A binder for this isochorismatase family protein from Micromonosporaceae had to suit a largely helical surface of mixed chemistry, where acidic, basic and nonpolar side chains lay close together. Covering such a surface strips water from all of them, which tends to be favorable for hydrocarbon but costly for a charge left without a partner.

The target sequence, possibly one domain of the protein, was: MTAIDYDTRTEALFVSDLQRSEEPTPELIRAAVTETVDRLGERGCAALVAQEFGEHPDCAMTRMQWARHAILEAFRPE

The starting binder, a nanobody, was: EVQLVESGGRLVRTGGSLRLSCAASGFTSGIDYMGWFRQAPGKEREVVAVIVVSPGVTWHADFVKGRFTISRDNAKNTVYLQMNSLKPEDTAVYYCAANEFSSSSGSSGVLYWGQGTQVTVSS

All structures and binding effects described here were computed, and none was measured. Residues were numbered sequentially along each chain, without an antibody numbering scheme. Each mutant was made from the working design, the best binder up to that point.

The first mutant changed D to R at position 32, in the binder's CDR1 loop. The aspartate had formed a salt bridge with target R68 while lying near the like charge of target D7. With the arginine in place, predicted binding rose sharply, and this mutant became the working design. R32 lay against target D7 and formed salt bridges with both D7 and E11. Turning a repulsion into an attraction probably outweighed the loss of the old ion pair.

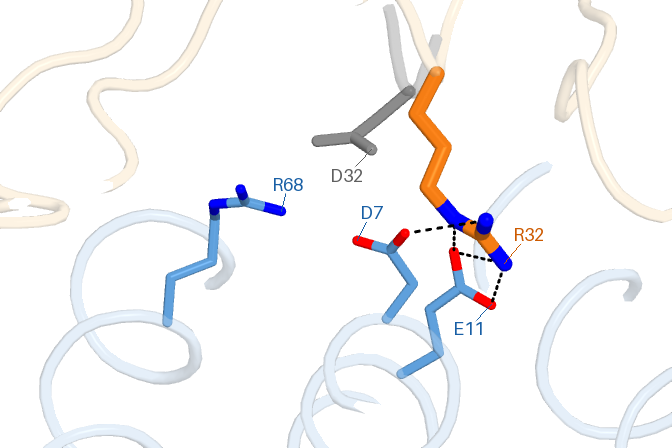
D to R at position 32 beside target D7, E11 and R68, with the old side chain gray, the new one orange and the target residues blue. Here and below, any dashes link polar atoms that lie close in one sampled model; a bond that most other predictions lack is treated as absent in the text.

The next mutant combined R to S at position 32 with S to T at position 104, in CDR3. The arginine had paired with target D7 and E11, whereas the serine had only grazed target L72. With both mutations, the binder was predicted to bind far less tightly, and neither was kept. S32 scarcely reached target R68, and T104 had no lasting contact. The lost contacts of R32 were the likelier cause, although the two mutations were not separated.

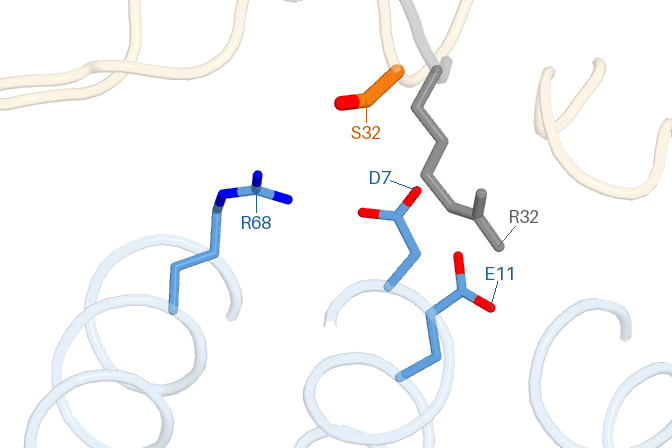
R to S at position 32, with target D7, E11 and R68.

S to F at position 107 replaced a CDR3 serine that had brushed target Q65. Versus the working design, this mutant was predicted to be about as good a binder, and the serine stayed. The ring rested on target R68 and L72, so added contact did not in itself bring an advantage.

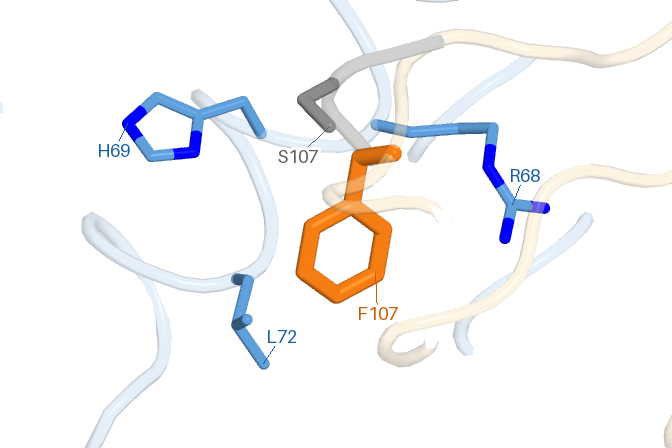
S to F at position 107, with target R68, H69 and L72.

F to H at position 101, also in CDR3, altered a ring that had lain against target M64, Q65 and R68. With the histidine in place, computed binding stayed about level, and F101 was retained. H101 touched target D7 and hydrogen-bonded to it. Elsewhere, binder N99 and E100 gained hydrogen bonds to target R68, the latter through backbone, and binder V47 met target P57, while binder V50 and V52 lost contact with target F53 and A50, respectively. The new polar contacts may have offset the lost packing.

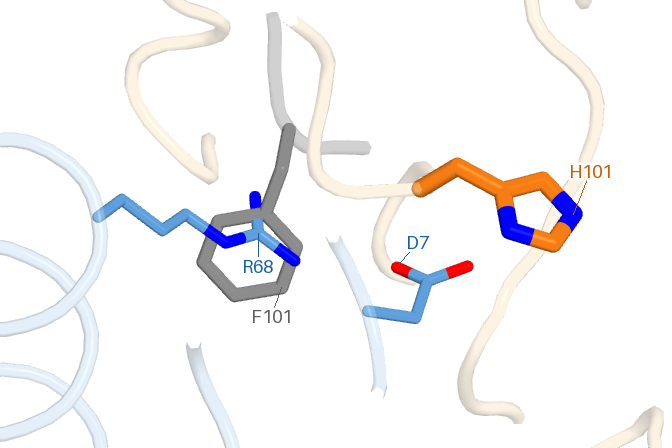
F to H at position 101, with target D7 and R68 and the old binder laid onto the new pose.

N to F at position 99 replaced a CDR3 asparagine that had only just reached target F53 and M61. With this mutation, the binder was predicted to bind more tightly, and F99 joined R32 in the working design. The phenylalanine packed against both target residues. An aromatic ring and a methionine offer little to an amide, and the larger, nonpolar side chain probably matched them better.

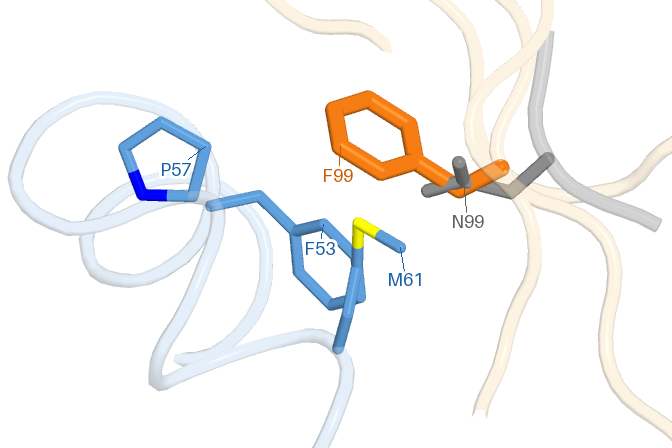
N to F at position 99, with target F53, P57 and M61.

S to G at position 105 removed a CDR3 side chain that had rested on target H69. Versus the working design, the mutant was an about equally good binder in the model, and it was set aside. The glycine merely skimmed target H69 and L72, suggesting that the serine's contact had been worth little.

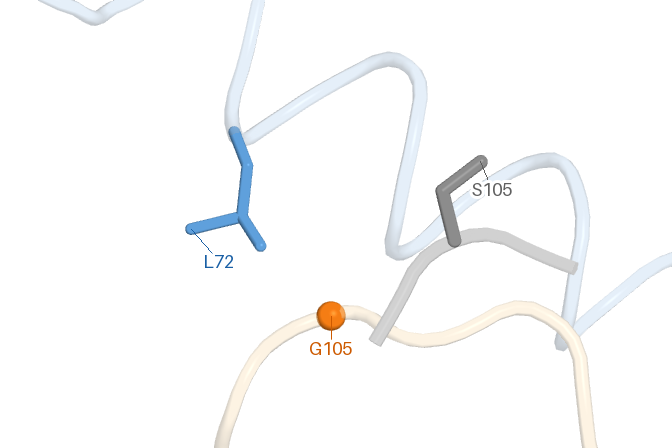
S to G at position 105, with target L72 and the old binder laid onto the new pose.

R to Y at position 32 exchanged the residue that had formed salt bridges with target D7 and E11. With the tyrosine in place, predicted binding held roughly steady, and R32 remained. Y32 lay against target D7 and R68 and hydrogen-bonded to R68. Binder S102 and G109 gained backbone hydrogen bonds to target R68 and Q65, while binder P55 lost its contacts with target R43 and A46. A positive charge was therefore apparently dispensable: a large neutral residue with other contacts could serve as well.

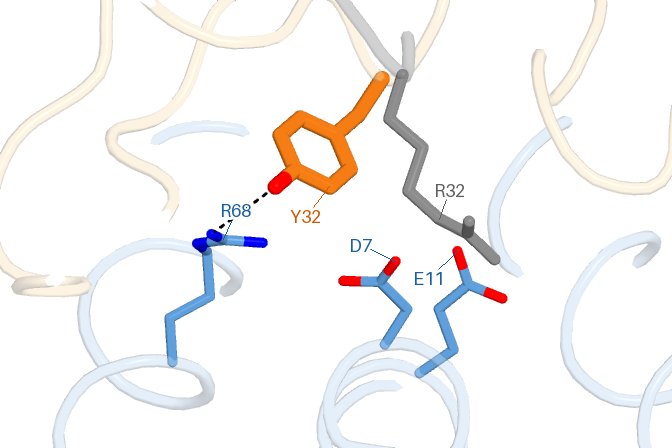
R to Y at position 32, with target D7, E11 and R68.

S to L at position 102 changed a CDR3 residue that had made a backbone hydrogen bond to target Q65. With the leucine, the binder was expected to bind about as tightly, and the mutation was not adopted. The same bond persisted, as suited an interaction that probably depended little on the side chain.

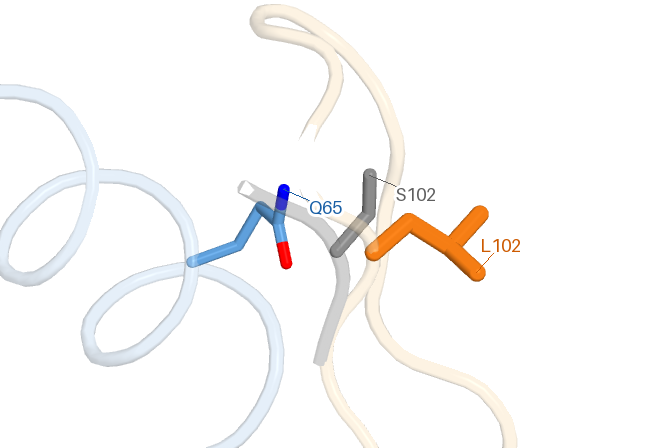
S to L at position 102, with target Q65.

F to V at position 101 replaced a ring that by then touched target F53, M61, M64, Q65 and R68. Versus the working design, this mutant was predicted to be the weaker binder, and F101 stayed. The valine still met target M64, Q65 and R68 but no longer reached F53 or M61. Binder S103 gained contact with target R68, and binder S107 and S108 made backbone hydrogen bonds to target Q65. Unlike the rearrangement around histidine in the earlier design, these gains apparently failed to repay the lost packing.

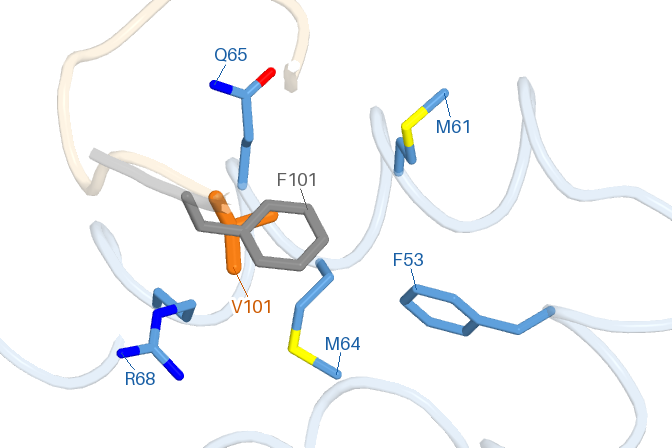
F to V at position 101, with target F53, M61, M64, Q65 and R68.

S to N at position 105 again altered the serine lying on target H69. With the asparagine in place, modelled binding was essentially unchanged, and the serine was kept. N105 found no stable partner, which agreed with the glycine result in suggesting that this position contributed little.

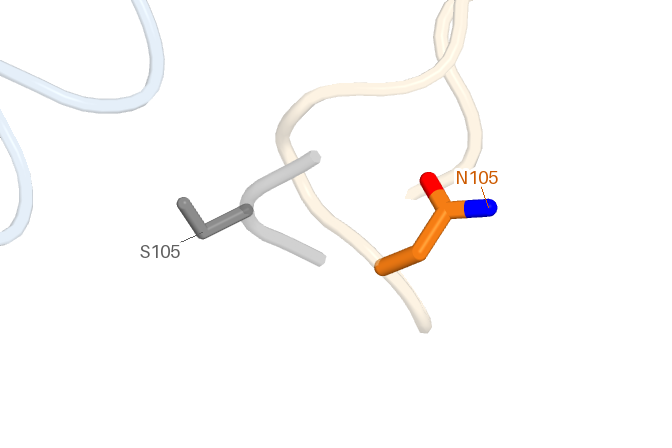
S to N at position 105, with the old binder laid onto the new pose and no target residue near enough to draw.

V to A at position 50, in CDR2, shortened a side chain that had packed against target A50 and F53. With the alanine, the binder was predicted to bind less tightly, so the valine remained. The smaller residue still touched target A50 but lost F53, probably leaving this nonpolar surface less well covered.

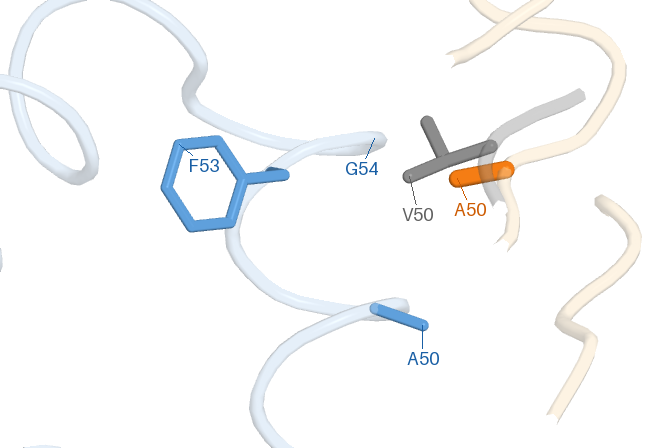
V to A at position 50, with target A50, F53 and G54.

A double mutant in CDR2 carried P to R at position 55 and W to T at position 59. The proline had touched target A46 and made a backbone hydrogen bond to target R43, and the tryptophan had covered target A50, Q51, G54 and E55. Versus the working design, this mutant was predicted to be the stronger binder, and both mutations were carried forward. R55 kept the backbone bond and added a salt bridge to target D5 and a hydrogen bond to target T8, while T59 settled against target A47, A50 and Q51. Meanwhile, binder R32 lost its packing against target D7 and its bridge to E11, and drew near the like charge of target R68. Binder V50 also lost target F53. The new polar contacts may have outweighed these costs, but neither mutation could be credited alone.

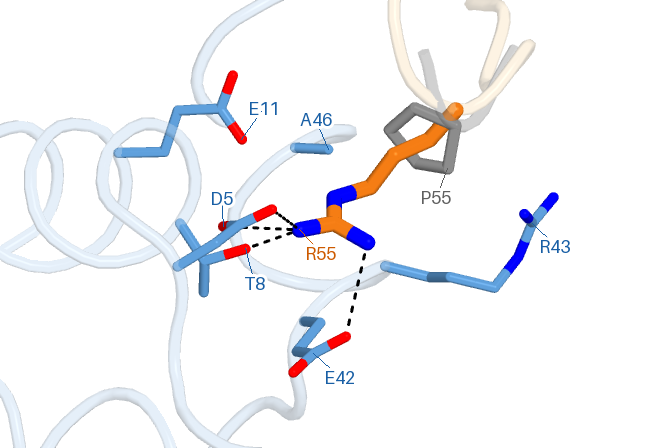
P to R at position 55, with target D5, T8, E11, E42, R43 and A46.

S to D at position 54 replaced a CDR2 serine in faint contact with target D7. With the aspartate in place, predicted binding stayed about level, and the mutation was dropped. D54 sat near the like charge of target D7, and binder S102 gained a backbone hydrogen bond to target R68. That bond, or screening by water, may have softened the repulsion.

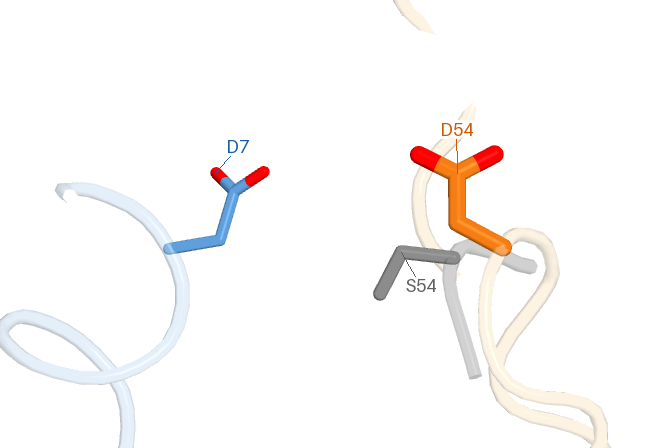
S to D at position 54, with target D7.

V to A at position 50 was then made in the newer working design, where the valine packed only against target A50. With this mutation, the binder was predicted to bind far less tightly, and V50 was again retained. The alanine kept that contact, and binder G106 gained a backbone hydrogen bond to target R68. The contacts did not explain so large a loss, although both alanine mutants suggested that the valine's bulk mattered.

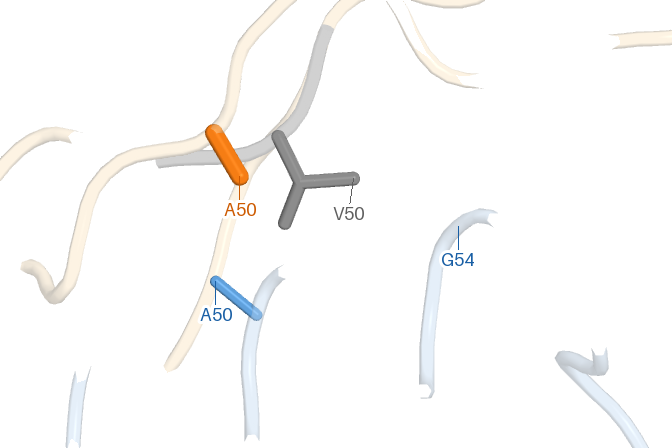
V to A at position 50, with target A50 and G54.

Another mutant paired T to W at position 59 with S to P at position 107. The threonine had rested on target A47, A50 and Q51, and the serine had grazed target Q65 and H69. Versus the working design, it was computed to be a comparable binder, and neither mutation was kept. W59 met target A50, Q51 and E55, P107 lay on target H69, and binder F37 lost target G54. Unless opposing effects cancelled, position 59 accepted either residue.

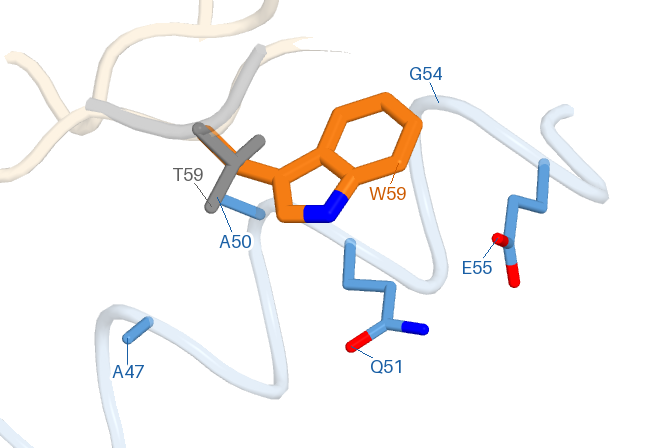
T to W at position 59, with target A47, A50, Q51, G54 and E55.

R to Y at position 55 was combined with F to V at position 101. The arginine had bonded to target D5, T8 and R43, and the phenylalanine had spanned target F53, M61, M64, Q65 and R68. With both mutations in place, predicted binding fell steeply, and the working design stood. Y55 kept the backbone bond and lay against target R43 and A46, but lost D5 and T8. V101 retained only target M64 and R68, adding a backbone hydrogen bond to the latter. Binder R32 regained its bridge to target E11, while binder Y33 traded packing on target E11 and M64 for A50. The valine had been unfavorable alone and probably contributed, but the tyrosine's share remained uncertain.

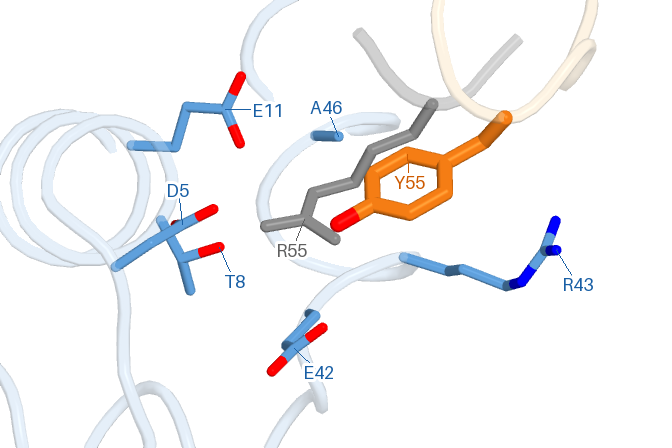
R to Y at position 55, with target D5, T8, E11, E42, R43 and A46.

The best design overall carried R32, R55, T59 and F99. It was predicted to bind far better than the start, with a confidently modelled interface, and its sequence was: EVQLVESGGRLVRTGGSLRLSCAASGFTSGIRYMGWFRQAPGKEREVVAVIVVSRGVTTHADFVKGRFTISRDNAKNTVYLQMNSLKPEDTAVYYCAAFEFSSSSGSSGVLYWGQGTQVTVSS

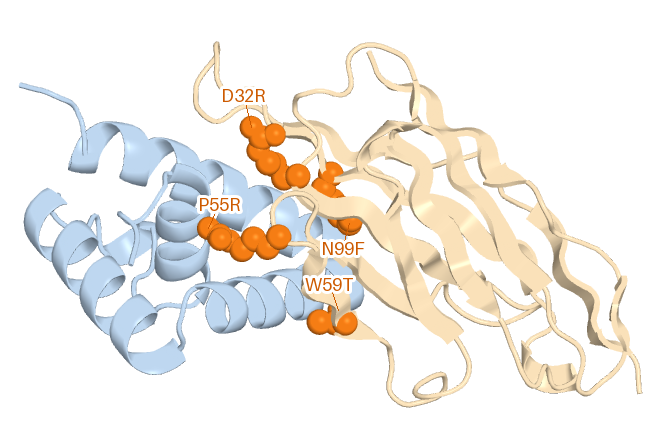
The whole final complex, with the target pale blue, the binder pale orange and the side chains that differ from the start as orange spheres.

The predictions favored a binder with substantial nonpolar side chains over the target's hydrophobic surface: F99 and F101 against target F53 and M61, and V50 on target A50. Binder Y33, V52 and V57 and framework residues F37 and V47 also lined the interface but were never varied. Near the acidic start of the target chain, the predictions favored arginine or tyrosine at position 32, facing target D7, and, less certainly, arginine at position 55, facing target D5. Positions 54, 59, 102, 105 and 107 appeared tolerant of the residues tried. The choices to avoid were aspartate and probably serine at position 32, alanine at position 50, asparagine at position 99 and valine at position 101.